Mutating a nanobody against a molybdopterin synthase sulfur carrier subunit

The target was the molybdopterin synthase sulfur carrier subunit from Desulfobacterales.

Target sequence: MAIVLFAGELRKLVNGRDEVRISAGDIQACINILAKTYPRVKKTVYDKNGELSDSINIYINGDNIRGLNGISSTLRETDEVNIMSGFAAG

Starting nanobody, numbered sequentially along the chain: QVQLVESGGGLVQAEGSLRLSCLVSGDISNYIVMGWYRQAPGKQREFVARIFYDGYTSYADSVRGRFTISKDNSKKTLYLQMGSLQPEDTAVYYCRLVARGMYWGQGTQVTVSS

Backbone model:
């Protein structure tokens, strides 16, 4: 399963856990699975239009998904996903 | 490029202590998380400890209370203080950085004798 790490204030979305293990084919599926247990994840990660919020950055193995395929970016079983706010894409 | 070099490994008696260091070269101004992993002979590499850019730390259950991860940003160095070492802690220990990309060190051997 891919490892999803929440940083900073976003750890509140997952009851203070820094790590959640998810089996999903892309980031959108990953968020949907997370939201089943942690409902605030969707509300925080997506804006009112259902798009990735400008205040949220998601990284796959250190690469910001905005430089990949956004929420449609492919996720593999060996990937590490970092979710955080306020940290600019590199 | 980013490079990671571990040091501080060696042979130590059970219940002993070691301090591992990881020197990071290159640009780490926007790192996300650093950590230590280990691989014992015939086993898969496993998570040991991590420290996020904001200082938050987490540990594998097998080392919690015995190991302490820390960093010195001015020296670009990640540390792992290992206490109460047991033979099952014997492994090659790897430093890991997630920044722009994901980087691993070459590893340092820790051997704990009974």
């Amino acid at each position: 399963m891919a490892i999803v790490l929440f940083a900073g204030e976003l750890r509140k979305l997952v009851n203070g856990r820094d790590e959640v293990r998810i089996s999903a084919g892309d980031i959108q599926a990953c968020i949907n699975i997370l939201a089943k247990t942690y409902p605030r994840v969707k509300k925080t990660v997506y804006d009112k239009n259902g798009e990735l919020s400008d205040s949220i950055n998601i990284y796959i193995n250190g690469d910001n998904i905005r430089g990949l395929n956004g929420i449609s970016s492919t996720l593999r079983e060996t990937d590490e996903v970092n979710i955080m706010s306020g940290f600019a894409a590199g | 490029q980013v490079q990671l070099v571990e040091s501080g490994g060696g042979l130590v008696q059970a219940e002993g202590s070691l301090r591992l260091s990881c020197l990071v070269s290159g640009d780490i101004s926007n790192y996300i998380v650093m950590g230590w992993y280990r691989q014992a002979p015939g086993k898969q590499r496993e998570f040991v400890a991590r420290i996020f850019y904001d200082g938050y730390t987490s540990y594998a259950d097998s080392v919690r209370g015995r190991f302490t991860i820390s960093k010195d940003n001015s020296k670009k160095t990640l540390y792992l203080q290992m206490g109460s070492l047991q033979p099952e802690d014997t492994a090659v220990y790897y430093c890991r950085l997630v920044a722009r990309g994901m980087y691993w060190g070459q590893g340092t051997q820790v051997t704990v004798s009974s």

All structures and binding effects described here were computed, and none was measured experimentally.

The first variant, Asp54Tyr + Ser58Tyr + Val98Ser + Gly101Ser, was predicted to weaken binding greatly. In the nanobody's CDR2, Asp54 had formed a salt bridge with target Arg11, and Ser58 a hydrogen bond with target Asp18. The two CDR3 residues had only grazed the target around Asn61 and Gly62. The variant could not be placed reliably, but tyrosine could not have supplied the negative charge that suited Arg11. The starting design remained the parent.

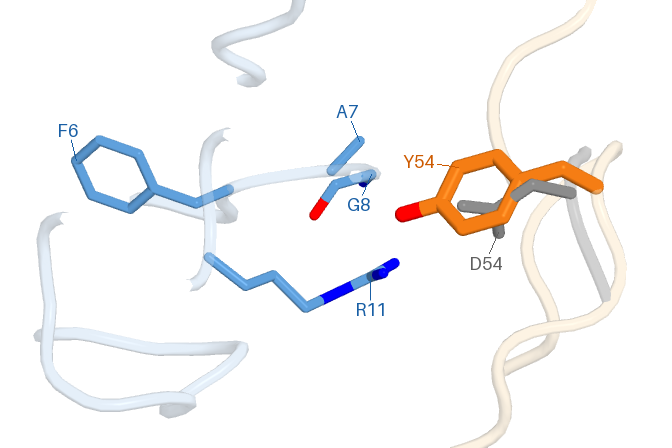
Asp54Tyr laid onto the parent's pose near target Gly8 and Arg11, with the old side chain gray, the new one orange and target residues blue. These views use one predicted model apiece and draw its polar contacts as dashes; only those that persist from model to model count as bonds in the text.

Arg100Asn was predicted to strengthen binding. In CDR3, the long arginine had rested against target Gly90, whereas the shorter, neutral asparagine just brushed target Gly62 and Asp63. Those light contacts did not explain the gain. This variant became the parent, and in its model the nanobody's Gly101 formed a backbone hydrogen bond with target Gly62.

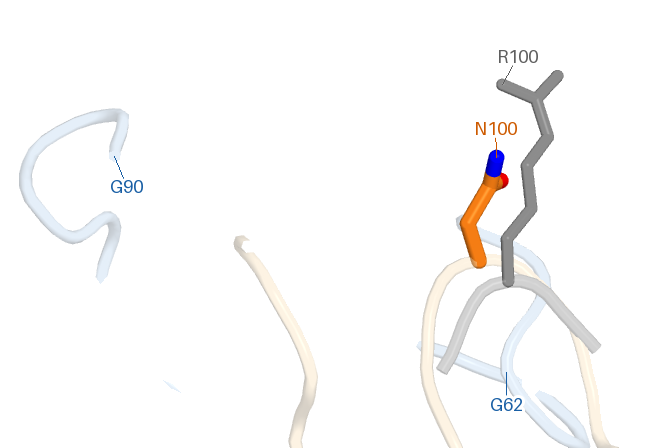
Arg100Asn with target Gly62 and Gly90.

With Asn30Asp + Tyr56Asn + Ser58Gly + Val98Pro, computed binding went down sharply. Asn30 in CDR1 had leaned on target Phe87. Tyr56 had covered target Arg11 and Asp18 and hydrogen-bonded to the latter, which Ser58 also touched. No dependable pose emerged. Shrinking both CDR2 side chains may have stripped that patch, while proline could have strained CDR3.

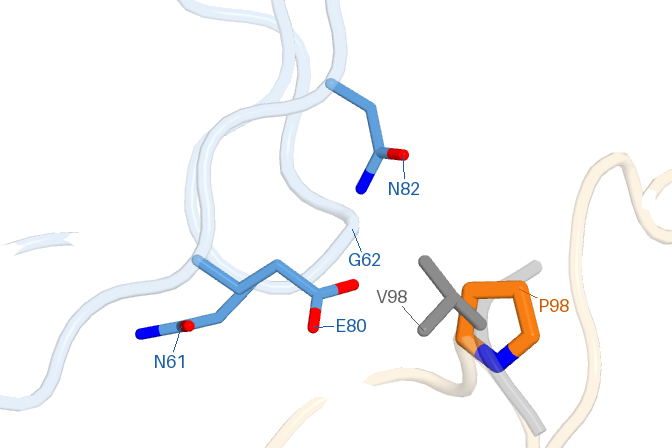
Val98Pro laid onto the parent's pose near target Asn61, Gly62, Glu80 and Asn82.

Ile32Leu alone was predicted to impair binding. The CDR1 isoleucine had fitted against target Tyr59, Asn82 and Met84. Leucine kept Tyr59 and Met84 but lost Asn82, and the nanobody's Phe52 also came away from target Ala7. Since the two side chains are equally large and similarly hydrophobic, the different branch point probably fitted less well among this parent's neighboring residues.

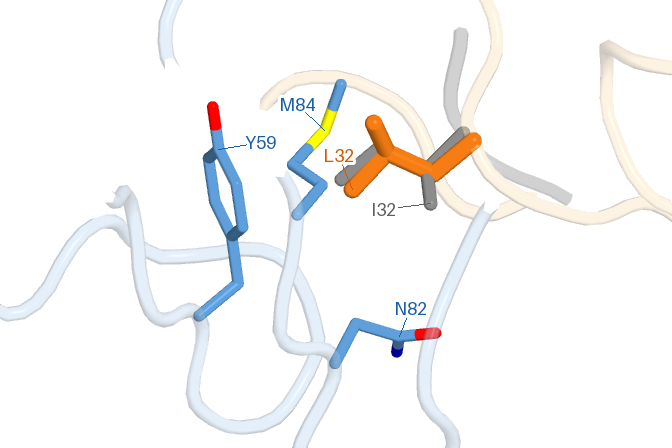
Ile32Leu with target Tyr59, Asn82 and Met84.

A large drop in computed binding followed Ile32Leu + Val33Ala + Tyr56Arg + Met102Leu. Val33 in CDR1 had only skimmed target Glu80 and Asn82, while Met102 in CDR3 had lain against target Asn61. The complex was too uncertain to give new contacts. Arginine at 56 might pair with target Asp18, but it also removed an aromatic ring and risked repelling target Arg11.

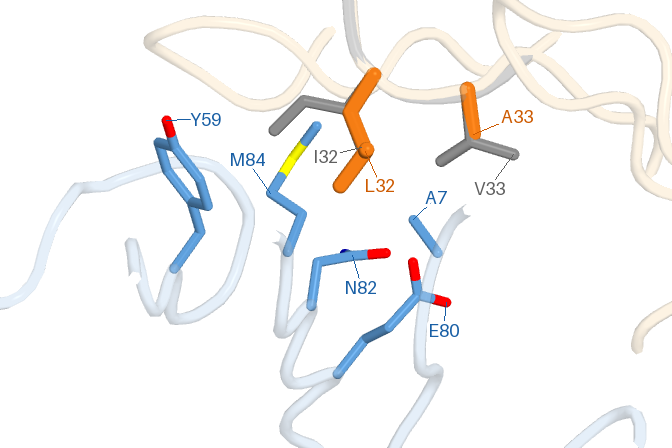
Ile32Leu + Val33Ala laid onto the parent's pose near target Tyr59, Glu80, Asn82 and Met84.

Asn30Met + Arg50Trp + Tyr53Phe + Gly101His was predicted to weaken binding severely. Arg50 in CDR2 had done two jobs, lying against target Leu5 and forming a salt bridge with target Glu19. Tryptophan offered hydrophobic surface but no charge, and histidine added bulk where Gly101 had met the target backbone. Either could have hurt, although no trustworthy pose was available to check.

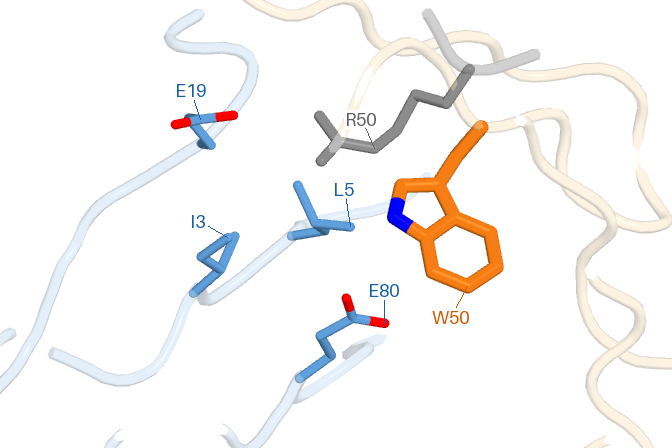
Arg50Trp with target Ile3, Leu5, Glu19 and Glu80.

Computed binding went down with Tyr53Phe by itself. This CDR2 ring sat against target Met84 both before and after losing its hydroxyl. Aromatic rings generally pair well with methionine, and the contacts gave no clear reason for the decline.

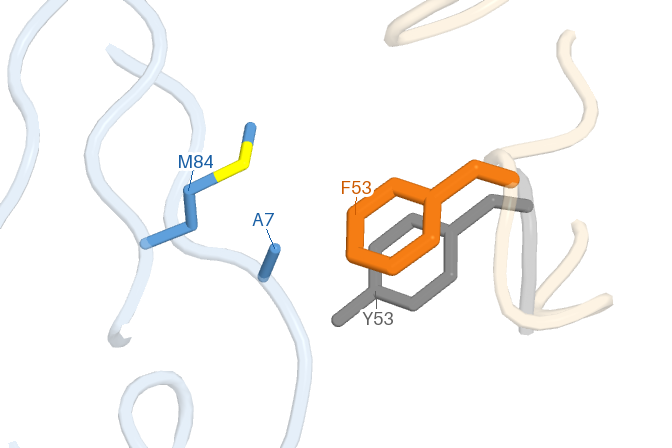
Tyr53Phe with target Ala7 and Met84.

For Ile32Leu + Tyr53Ser + Asn100Glu + Gly101Ala, the prediction was much weaker binding. Serine took away the ring that had covered target Met84, and leucine reshaped the other nanobody side chain touching it. In CDR3, glutamate put a negative charge at a position near target Asp63, and alanine added a methyl group beside target Gly62. With no reliable pose, these remained only possible causes.

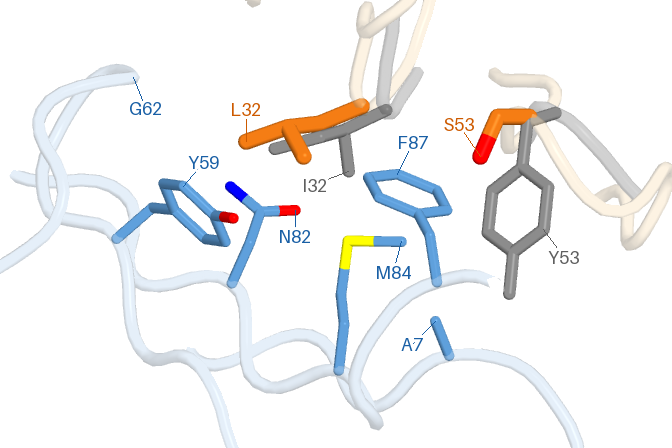
Ile32Leu + Tyr53Ser with target Ala7, Tyr59, Asn82 and Met84.

Ile32Val + Val33Pro + Tyr56Arg + Arg96Tyr was predicted to impair binding heavily. The nanobody adopted a different pose, in which Val32 had no lasting target contact and Pro33 just reached target Leu5. Arg56 formed a salt bridge with target Asp18. In CDR3, the salt bridge from Arg96 to target Glu80 gave way to a tyrosine hydrogen bond. The new polar contacts apparently could not make up for the lost packing and the altered fit.

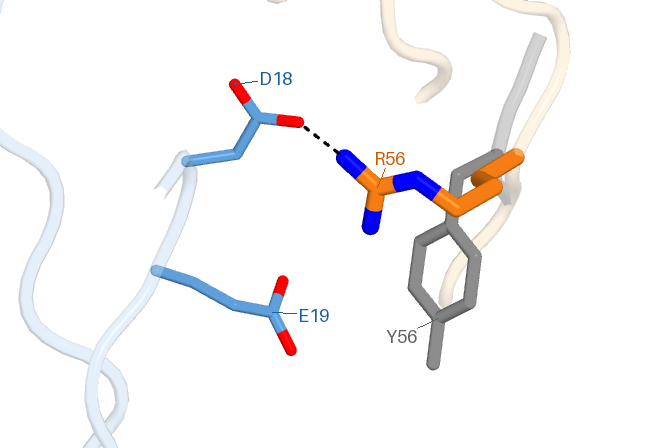
Tyr56Arg near target Asp18 and Glu19, with the parent laid onto the new pose.

Computed binding fell steeply with Asn30Asp + Val33Ile + Phe52Tyr + Tyr53Leu. Phe52 in CDR2 had rested on target Leu5 and Ala7, so tyrosine brought a polar hydroxyl to a nonpolar patch. Leucine at 53 removed the ring against target Met84, and aspartate at 30 placed a charge by target Phe87. The modeling settled on no convincing arrangement, and the mutations' effects could not be separated.

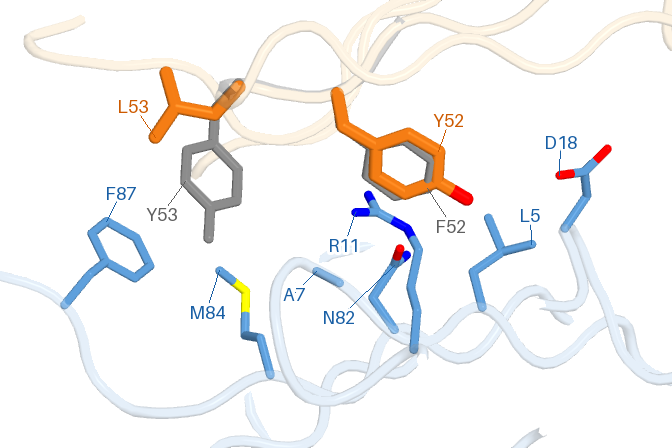
Phe52Tyr + Tyr53Leu laid onto the parent's pose near target Leu5, Ala7 and Met84.

The variant Ile32Tyr + Arg50Ser + Asp54Trp + Tyr56Trp was predicted to weaken binding drastically. It removed the charges that had paired with target Glu19 and Arg11, while enlarging three side chains already in contact with the target. Its placement was uncertain, but lost charge pairing and crowding were both plausible explanations.

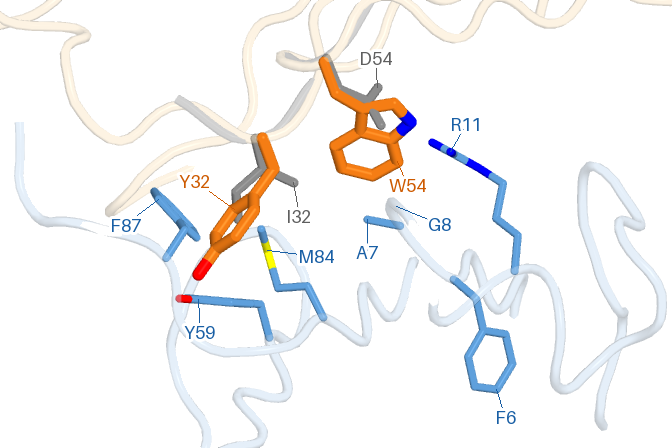
Ile32Tyr + Asp54Trp laid onto the parent's pose near target Arg11, Tyr59 and Met84.

Ile32Leu + Tyr56Asp + Ser58Ala + Asn100Gln sent computed binding far down. Aspartate at 56 could in principle attract target Arg11, but it replaced a hydrogen-bond donor to target Asp18 with a like charge. Alanine removed the hydroxyl next to that same aspartate, and glutamine lengthened a side chain that had made little contact. No credible pose showed which mattered.

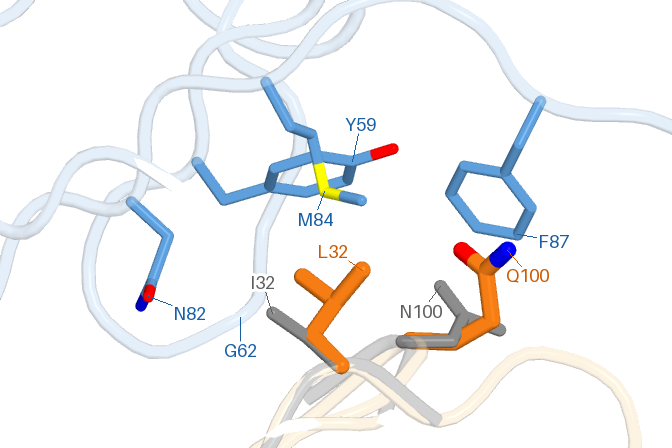
Ile32Leu + Asn100Gln laid onto the parent's pose near target Tyr59, Gly62, Asn82 and Met84.

Binding was predicted to weaken greatly with Asn30Ile + Asp54Tyr + Tyr56Leu + Gly101Pro. The CDR2 mutations removed both the charge facing target Arg11 and the hydroxyl bonded to target Asp18. Proline, which lacks a backbone NH and restricts loop shape, probably suited the close approach to target Gly62 poorly. Again the new contacts could not be determined.

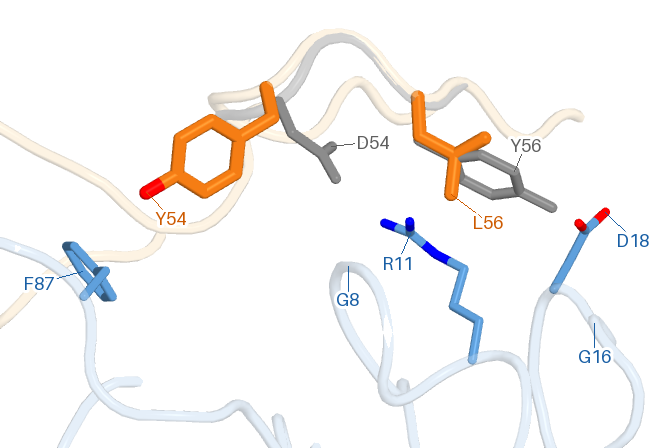
Tyr56Leu + Asp54Tyr laid onto the parent's pose near target Gly8, Arg11 and Asp18.

Asn30Asp + Asp54Glu + Tyr56Val + Arg96Gly was predicted to impair binding severely. The nanobody shifted to another pose, and none of the four new residues held a consistent target contact. The former contacts from these positions to target Phe87, Arg11, Asp18 and Glu80 all disappeared. Keeping a negative charge at 54 was thus insufficient in this combination, though glutamate itself could not be singled out.

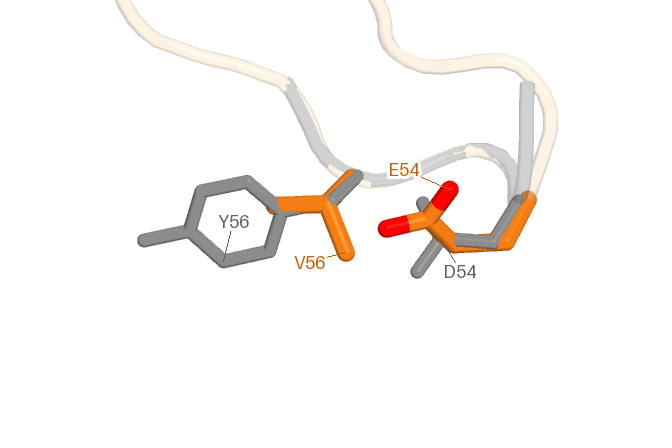
Tyr56Val + Asp54Glu with the parent laid onto the new pose and no target residue close enough to be drawn.

With Phe52Leu alone, computed binding went down by a wide margin. The smaller leucine still touched target Ala7 but no longer reached target Leu5. Nearby, the nanobody's Tyr53 gained contact with Ala7, and Asp54 gained a hydrogen bond to the backbone of target Gly8. In this parent, those additions apparently did not offset the loss of the ring's broad hydrophobic contact.

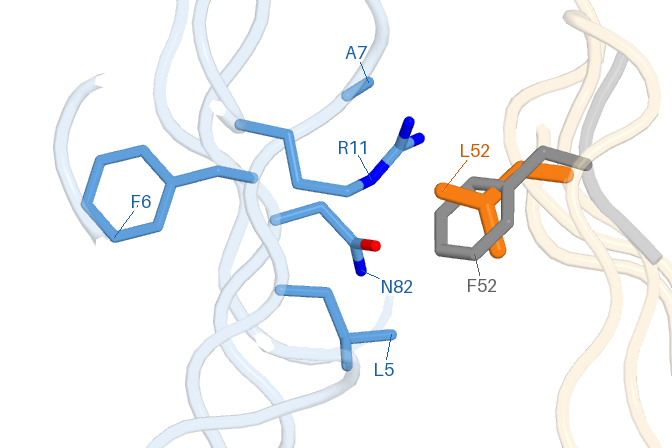
Phe52Leu with target Leu5, Phe6 and Ala7.

Gly101Asn on its own was predicted to weaken binding profoundly. The parent's backbone hydrogen bond to target Gly62 gave way to a complex with no well-defined pose. Glycine allows close approaches and backbone angles that other residues tolerate poorly, so CDR3 probably needed one or both here. That reading also fitted the heavy predicted losses in variants carrying serine, histidine, alanine or proline at 101, although those had other mutations too.

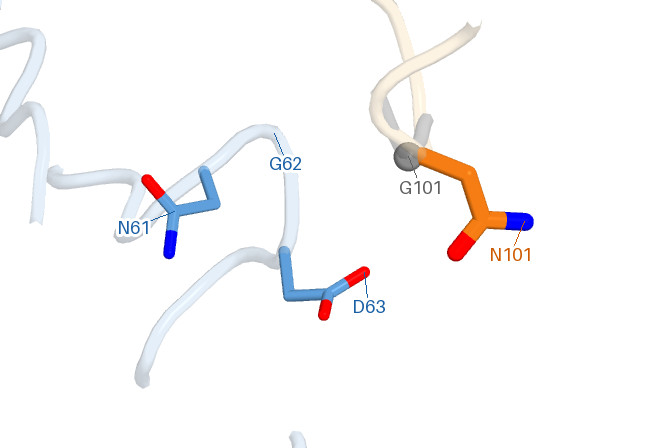
Gly101Asn laid onto the parent's pose near target Asn61, Gly62 and Asp63.

Ile32Leu + Phe52Leu + Tyr53Phe + Val98Thr was predicted to improve binding. Leu32 retained all three of isoleucine's target partners, Tyr59, Asn82 and Met84. Leu52 touched target Ala7 without reaching Leu5, while Phe53 spanned target Ala7 and Met84. Valine at 98 had made only glancing contacts, but threonine sat against target Asn61 and Glu80 and hydrogen-bonded to Glu80. The nanobody's Asp54 gained a hydrogen bond to the target Gly8 backbone, and Gly101 switched its backbone partner from target Gly62 to Asn61.

The first three mutations had each lowered computed binding alone, so their effects evidently depended on context. Threonine, shaped much like valine but bearing a hydroxyl, was a sensible match for a nearby carboxylate. It was never tested alone, however, and joint repacking by the other three could also have contributed. This variant became the parent.

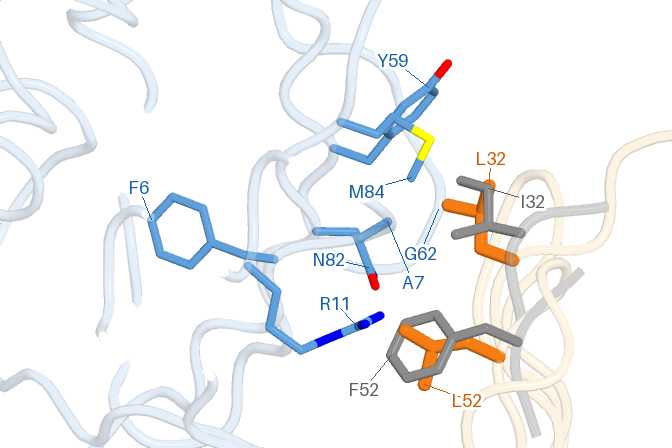
Ile32Leu + Phe52Leu with target Ala7, Tyr59, Asn82 and Met84.

That design was the best overall, carrying Ile32Leu + Phe52Leu + Tyr53Phe + Val98Thr + Arg100Asn. Its interface was modeled with confidence, and its predicted binding was far stronger than that of the starting nanobody.

Final sequence: QVQLVESGGGLVQAEGSLRLSCLVSGDISNYLVMGWYRQAPGKQREFVARILFDGYTSYADSVRGRFTISKDNSKKTLYLQMGSLQPEDTAVYYCRLTANGMYWGQGTQVTVSS

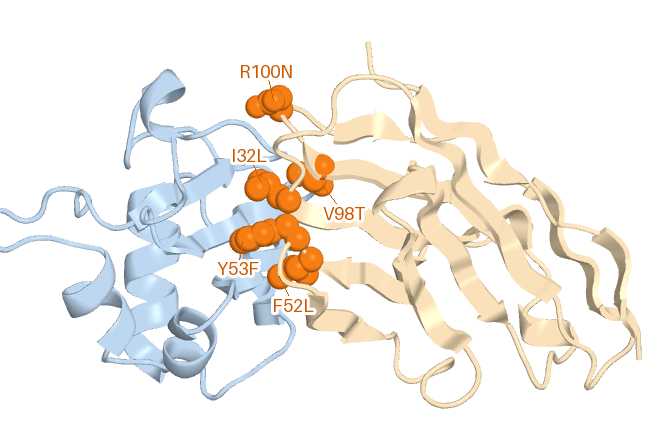
The whole final complex, with the target pale blue, the nanobody pale orange and side chains that differ from the start as orange spheres.

For this target, the predictions favored hydrophobic side chains at nanobody positions 32, 52 and 53, covering target Ala7, Tyr59, Asn82 and Met84. Leucine, leucine and phenylalanine served in the company of Thr98, but none was a useful swap alone. Around them, the best model kept three salt bridges: nanobody Arg50 to target Glu19, Asp54 to target Arg11, and Arg96 to target Glu80. It also kept the ring and hydroxyl of Tyr56 against target Arg11 and Asp18, with the small Ser58 alongside. These residues were changed only in groups, so their individual importance remained an inference.

In CDR3, the predictions favored a small hydrogen-bond donor at 98 facing target Glu80, asparagine over arginine at 100, and glycine at 101. In the best model, Asn100 and Gly101 bonded backbone to backbone with target Gly62 and Asn61, respectively, and Met102 rested on Asn61. The changes to avoid, as far as the models showed, were adding a side chain at 101, removing the paired charges or Tyr56, and reshaping one hydrophobic contact without regard to its neighbors.